# Nanobody swaps against a stress-response A/B barrel protein

The target was a stress-response A/B barrel domain-containing protein from Alphaproteobacteria.

Target sequence: MAIEHIVLLEKKDDATDDQTQAALAGIKSLKEKIPGVLEVKISDNITDRAPYSHGAIITMQDRETLAGYGPHPAHQEVLQLLDPVAANLVVVDIEI

Starting nanobody, numbered sequentially along the chain: EVQLVESGGGLVQAGGSLRLSCVASGITGGRYNNAWYRQPPGNERDWVATIFDDGPSYADSVKGRFTVSRDNAKNTLYLQMNSLEPEDTATYYCSDYGERIWGQGTLVTVSS

Folding the sequences together gives this model.
């Protein structure tokens, strides 16, 4: 069963566009760097209902992929890129 | 601040058993001790087991030998390790799905 790893990003007030674009590029790159990541969709939030600037859906092959995703060096690099950008990250994992 | 503390490691002969514990403290909500990882000497950290809301999942190398469980009243995650092999020698860590919060680790040495 595939995992949809759903992430909502709230930006810090002082996050720059350059920092934000570096973090987004890092997230997009995870498809090529982490085995079992099948698809990465990330784009701007088009509504103002909540303070999230971006939404991401990362499709993973199985629970084993999810278990390796968190500590994977490529993901850890993305977390470092997100540190100056993210005021909050909300994560939901669903299995479909 | 959430802290995870592992215990129960030690020296055991092949075929033996150990039970590891991971106590979470400083919790203000949620559960942070959800997964076990291990780092064999000189190697990368490997996934061992995760307890999901609908049940446990295991790495293939430990299926049938290891059992993960949790006592929510004590905020403690357990790993029962049976039929231990020398290849199970590693420092064992508990974690919040490997994201950010790790314990200090507990060493398991399995001798031939």
């Amino acid at each position: 069963m595939a995992i949809e790893h759903i992430v909502l990003l709230e930006k810090k007030d002082d996050a720059t566009d350059d920092q934000t674009q570096a973090a987004l590029a890092g997230i997009k790159s995870l498809k090529e760097k982490i085995p079992g990541v099948l698809e990465v969709k990330i784009s701007d939030n088009i509504t103002d209902r909540a303070p999230y600037s971006h939404g991401a859906i990362i499709t993973m092959q199985d629970r084993e992929t999810l278990a390796g995703y968190g500590p994977h060096p490529a993901h850890q690099e993305v977390l470092q890129l997100l540190d100056p950008v993210a005021a909050n990250l909300v994560v939901v994992d669903i299995e479909i | 601040e959430v802290q995870l503390v592992e215990s129960g490691g030690g020296l055991v002969q092949a075929g033996g058993s150990l039970r590891l514990s991971c106590v979470a403290s400083g919790i203000t909500g949620g559960r942070y001790n959800n997964a076990w990882y291990r780092q064999p000497p000189g190697n990368e950290r490997d996934w061992v087991a995760t307890i999901f809301d609908d049940g446990p999942s295991y790495a293939d190398s430990v299926k049938g030998r290891f059992t993960v469980s949790r006592d929510n009243a004590k905020n403690t995650l357990y790993l029962q390790m049976n039929s231990l092999e020398p290849e199970d020698t590693a420092t064992y860590y508990c974690s919040d799905y490997g994201e950010r919060i790790w314990g200090q680790g507990t060493l398991v040495t399995v001798s031939s």

Every structure and outcome here was a model's prediction, and none was measured in a lab.

## 1. N33A + G98N

The starting nanobody served as the first reference. Its N33, in CDR1, had no consistent contact with the target, while G98, in CDR3, only grazed target G70, P71 and Q76.

The candidate was far less likely to bind, by the model, and was dropped. It could not be placed reliably on the target. The sparse original contacts did not explain so large a loss.

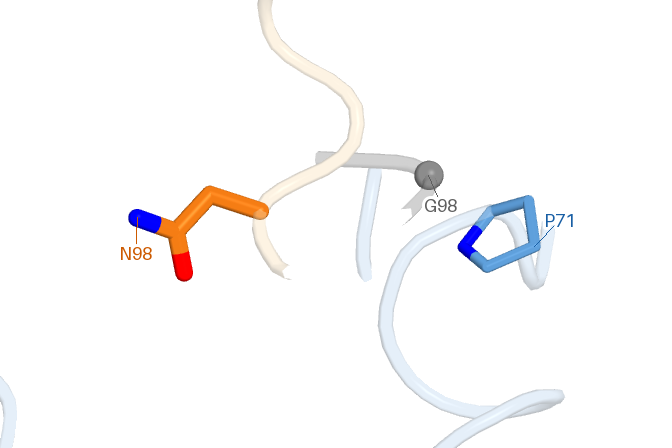
Binder swap G98N near target P71, with the variant laid onto the reference's pose and the old side chain in gray, the new one in orange and target residues in blue. Each close-up shows one of several predicted models, with close polar atoms joined by dashes; the discussion ignores those that don't recur across predictions.

## 2. T50V + G98Y

Binder T50, in CDR2, brushed target A67. G98 offered no side chain to the nearby target G70, P71 and Q76.

Predicted affinity was higher, and this candidate became the reference. V50 rested against A67 on a target helix, and Y98 reached V91 on a target strand. The pose shifted: framework E44 met target P73 and framework W47 met target G68, while binder Y37 lost its hydrogen bond to the A67 backbone.

Valine replaces threonine's hydroxyl with a methyl group, which suits an alanine neighbor, and a tyrosine ring can cover a valine. Better nonpolar contact probably helped, though neither swap could be credited alone.

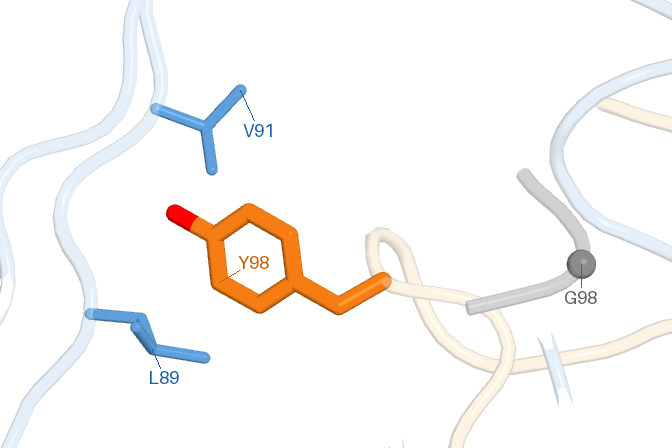
Binder swap G98Y with target L89 and V91, the old binder laid onto the new pose.

## 3. D54N + Y98F

In the binder's CDR2, D54 formed a salt bridge with target R63. In CDR3, Y98 lay against target V91.

The model rated the pair as severely damaging, so the reference stayed. No dependable pose emerged. Both swaps nearly preserved shape, but one removed a negative charge and the other a hydroxyl. Losing the charge opposite R63 was a plausible cause, though the hydroxyl may also have mattered.

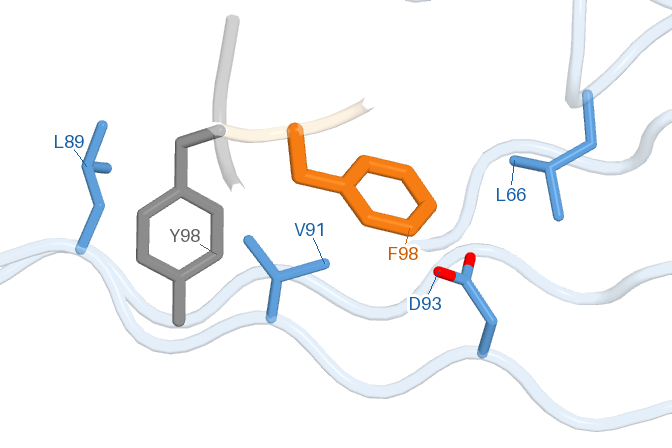
Binder swap Y98F with target L66, L89, V91 and D93.

## 4. F52W + E99N

Binder F52, in CDR2, leaned on target R63. E99, in CDR3, touched target G70 and made a backbone hydrogen bond to Q76.

These swaps were predicted to be advantageous and were carried forward into a new reference. W52 kept the R63 contact and extended to target L66 and A67, while N99 made the same contacts as E99 had.

Tryptophan's larger ring system likely covered more of the helix's nonpolar surface. Removing a negative charge at binder position 99 may also have helped against this acidic target.

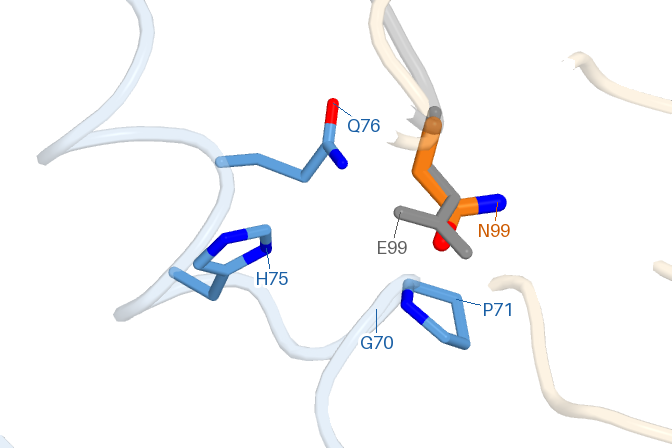
Binder swap E99N with target G70, P71, H75 and Q76.

## 5. W52D + D54E

Both swaps fell in CDR2, where W52 covered target R63, L66 and A67, and D54 paired with the charge of R63.

Predicted affinity was much lower, and the reference was retained. The model found no convincing arrangement for the complex. Although aspartate at 52 offered another acid near R63, it could hardly replace a broad ring over leucine and alanine. The longer acid at 54 may have added to the problem.

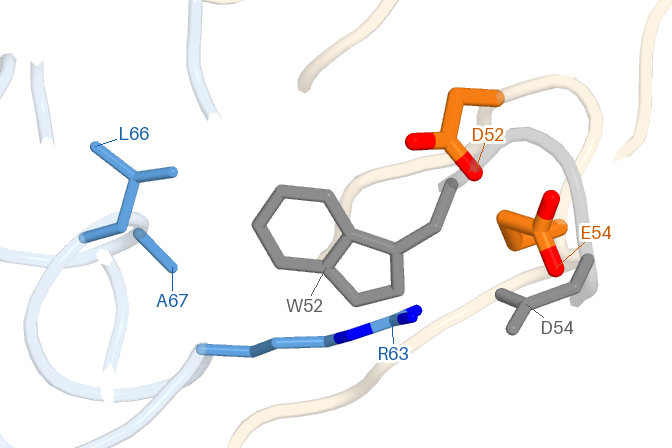
Binder swaps W52D + D54E with target R63, L66 and A67, the variant laid onto the reference's pose.

## 6. D54N + S57K

Binder D54 held the salt bridge to target R63. Farther along CDR2, S57 made only glancing contact with target E64.

By the model, this candidate was much less likely to bind, and it was set aside. Its position on the target was uncertain. A lysine might in principle have paired with E64, but no such compensation was evident. D54N had now appeared in two large losses with different partners, which cast suspicion on removing that charge.

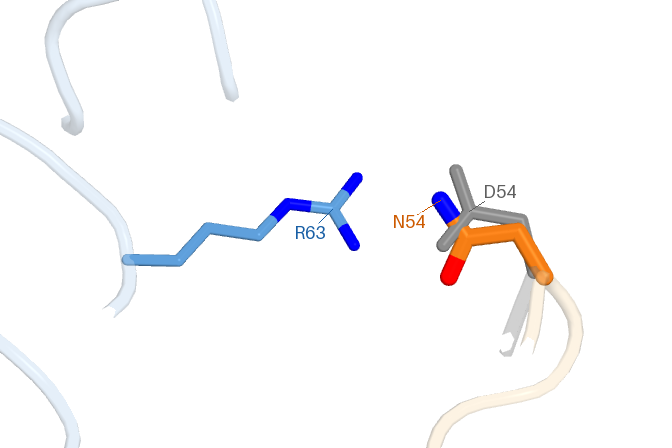
Binder swap D54N beside target R63, the variant laid onto the reference's pose.

## 7. D54E + Y98S

The reference used D54 to pair with target R63 and the Y98 ring to cover target V91.

Together the swaps were predicted to be highly damaging, and neither was kept. E54 still formed the salt bridge, but S98 left V91 and only skimmed target H75 and L79. Binder W52 also lost target A67.

Keeping the charge pair was therefore not enough. Serine was probably too small to replace the ring, and the extra length of glutamate may have disturbed the fit of CDR2.

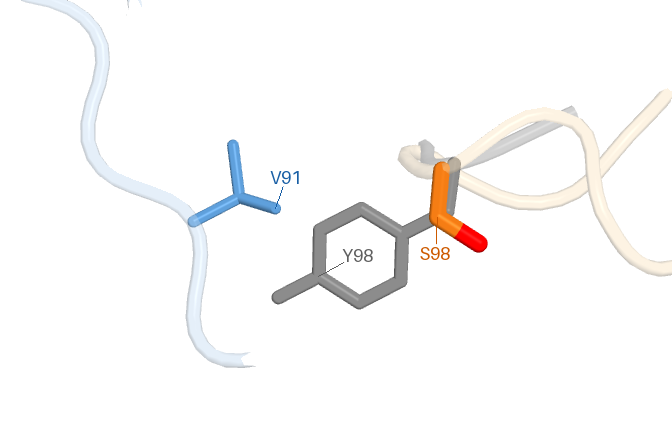
Binder swap Y98S with target V91.

## 8. S57A + N99E

Binder S57 lay at the edge of contact with target E64. N99 sat against target G70, with a backbone hydrogen bond to Q76.

Predicted affinity was lower, leaving the reference in place. A57 had no lasting contact, and E99 preserved both interactions of N99. Framework R45 gained target P71, and framework W102 gained target Q76.

The contacts did not explain the decline. It was consistent with a preference for a neutral residue at 99, but the loss of the serine hydroxyl could also have been responsible.

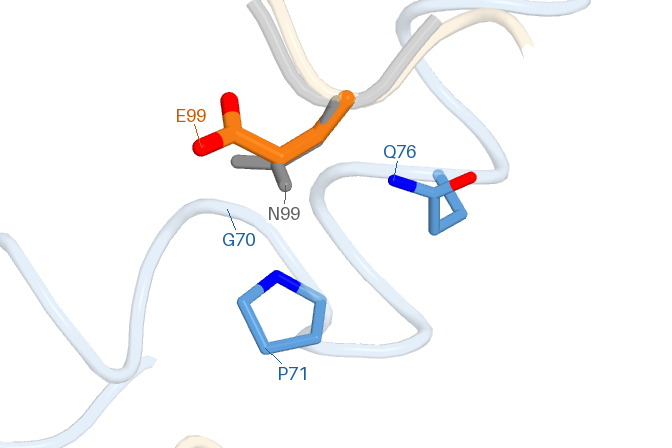
Binder swap N99E with target G70, P71 and Q76.

## 9. W52F + Y98K

This candidate altered two of the binder's aromatic residues: W52, over target R63, L66 and A67, and Y98, over target V91.

The model judged it far less likely to bind, and it went no further. No trustworthy pose was obtained. Phenylalanine at 52 had supported a pose in earlier designs, so lysine at 98 was the stronger suspect. A flexible, charged side chain would be a poor substitute for a ring against valine.

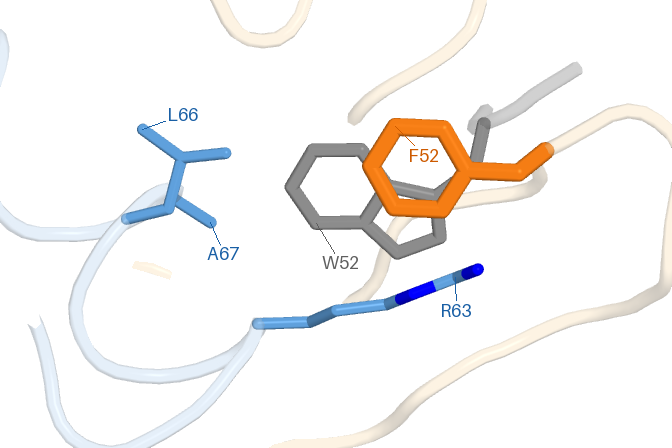
Binder swap W52F with target R63, L66 and A67.

## 10. Y98F + R100E

In the binder's CDR3, Y98 contacted target V91. R100 lay along target L79 and formed a salt bridge with target D83.

Predicted affinity was sharply lower, so the reference held. F98 kept V91 and added target H5, but E100 made no stable contact. Binder N99 lost its backbone hydrogen bond to target Q76, and W102 came away from target P71.

Charge reversal was the likeliest cause. Arginine could lay its aliphatic stem on L79 while pairing with D83, which would repel a glutamate. A cost from Y98F could not be excluded.

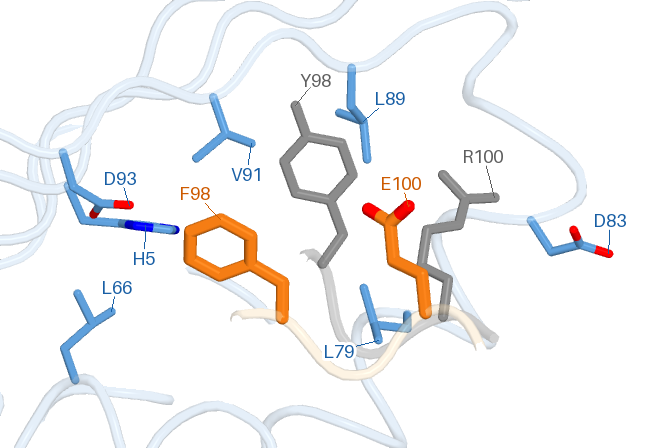
Binder swaps Y98F + R100E with target H5, L66, L79, D83, L89, V91 and D93.

## 11. D54Q + N99H

Binder D54 was the charged partner of target R63. N99 touched target G70 and made a backbone hydrogen bond to Q76.

This combination was predicted to be very damaging and was discarded. The model could not settle on a binding mode. Glutamine both removed the charge and lengthened the side chain at 54, while histidine may have been awkwardly bulky beside G70. Their effects could not be separated.

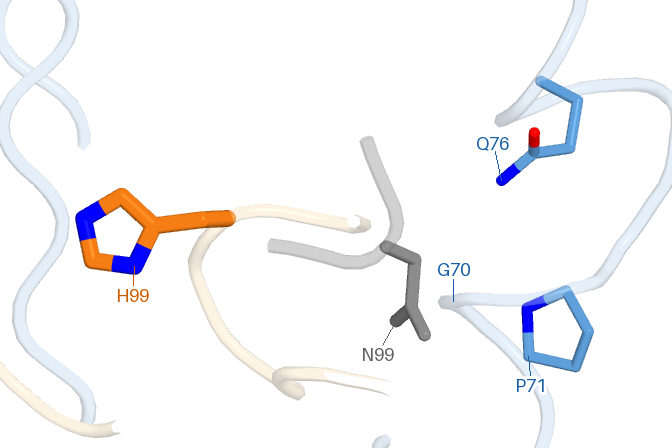
Binder swap N99H with target G70, P71 and Q76, the variant laid onto the reference's pose.

## 12. D54S + Y98L

The swaps replaced binder D54, salt-bridged to target R63, and binder Y98, seated on target V91.

The candidate was less likely to bind, by the model, and did not replace the reference. S54 hydrogen-bonded to R63, and L98 maintained the V91 contact.

Each new residue seemed to do part of the old one's job, which may explain why the loss was smaller than with other swaps at 54. The pose evidently could survive without the salt bridge, so charge alone did not account for the D54N results.

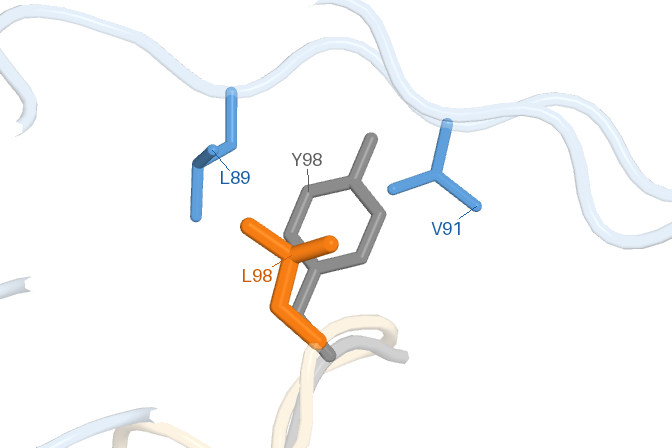
Binder swap Y98L with target L89 and V91.

## 13. W52T + Y98L

Binder W52 spanned target R63, L66 and A67 on the helix, and Y98 met target V91 on the strand.

The predicted effect was heavily damaging, and the reference was unchanged. The complex had no well-defined pose. Since L98 had still reached V91 in candidate 12, W52T was the more probable cause: threonine would leave much of the helix patch uncovered.

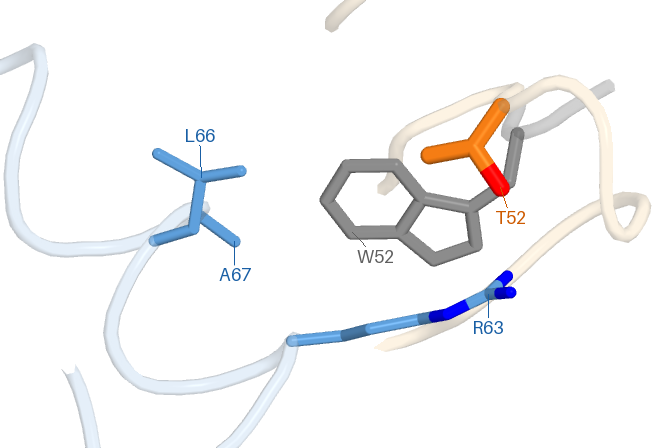
Binder swap W52T with target R63, L66 and A67, the variant laid onto the reference's pose.

## 14. D54Y + N99S

In the reference, D54 paired with target R63, while N99 met target G70 and made a backbone hydrogen bond to Q76.

Predicted affinity came out far lower, and both swaps were rejected. Y54 lay against R63 and hydrogen-bonded to it. S99 kept the old contacts and added target P71, and binder Y98 gained target H5 and a hydrogen bond to target D93. However, binder W52 lost target A67, and W102 lost P71.

The new contacts apparently did not make up for the missing salt bridge and the reduced contact of those tryptophans.

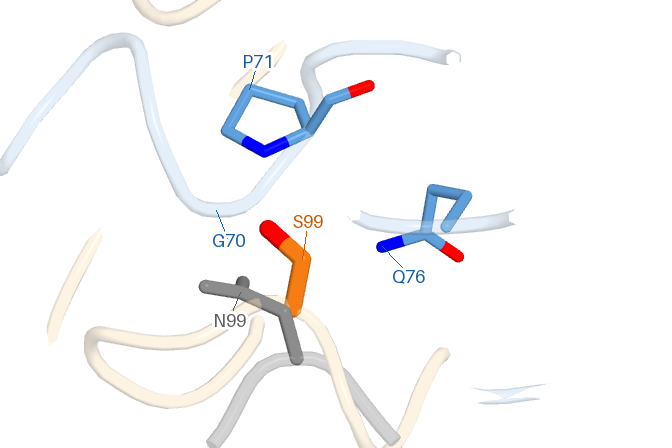
Binder swap N99S with target G70, P71 and Q76.

## 15. Y32S + W52F

Binder Y32, in CDR1, had no persistent target contact. W52 reached across target R63, L66 and A67.

The model found this candidate less likely to bind, so the reference remained. S32 also stayed off the target, and F52 touched only R63. The loss of L66 and A67 supported a role for the larger ring, although Y32S could have acted indirectly through loop shape.

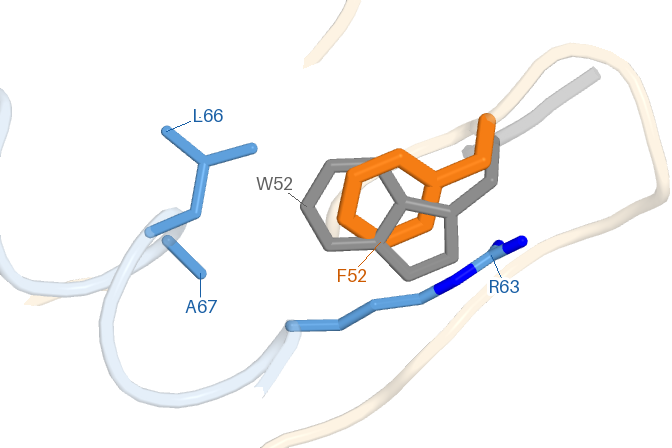
Binder swap W52F with target R63, L66 and A67.

## 16. W52S + N99D

Binder W52 rested on target R63, L66 and A67. N99 adjoined target G70 and made a backbone hydrogen bond to Q76.

The pair was predicted to be strongly damaging and was not adopted. No reliable pose was found, as with the other small polar residues tried at 52. Losing the ring probably mattered most, though the negative charge at 99 may have contributed.

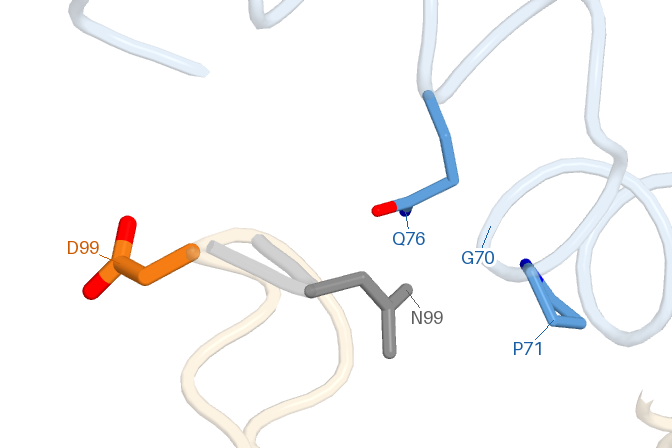
Binder swap N99D with target G70, P71 and Q76, the variant laid onto the reference's pose.

## What the predictions favored

The best design was candidate 4, carrying T50V + F52W + G98Y + E99N. Its predicted affinity was much higher than that of the starting nanobody, and the model was confident in its interface.

Final sequence: EVQLVESGGGLVQAGGSLRLSCVASGITGGRYNNAWYRQPPGNERDWVAVIWDDGPSYADSVKGRFTVSRDNAKNTLYLQMNSLEPEDTATYYCSDYYNRIWGQGTLVTVSS

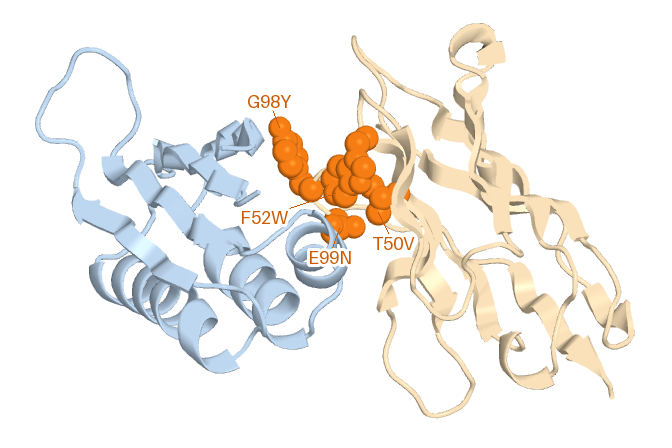
The whole final complex, with the target in pale blue, the binder in pale orange and side chains that differ from the start as orange spheres.

Because every candidate combined two swaps, preferences at single positions remained inferences. In CDR2, the predictions favored a small nonpolar V50 beside target A67, a broad aromatic W52 over target R63, L66 and A67, and a short acidic D54 paired with R63.

In CDR3, they favored Y98 against target V91, a neutral N99 beside target G70 with a backbone hydrogen bond to Q76, and a long, positive R100 serving target L79 and D83. The framework completed the interface, with Y37 and W102 on target P71, E44 on P73, and W47 on E64, A67 and G68. These framework positions were never varied.

The predictions argued against small polar residues at binder position 52, small or charged residues at 98, and acids at 100 and perhaps 99. Every candidate that replaced D54 also fared worse, even with glutamate. Overall, the model favored aromatic cover of the target's nonpolar patches, flanked by salt bridges to target R63 and D83.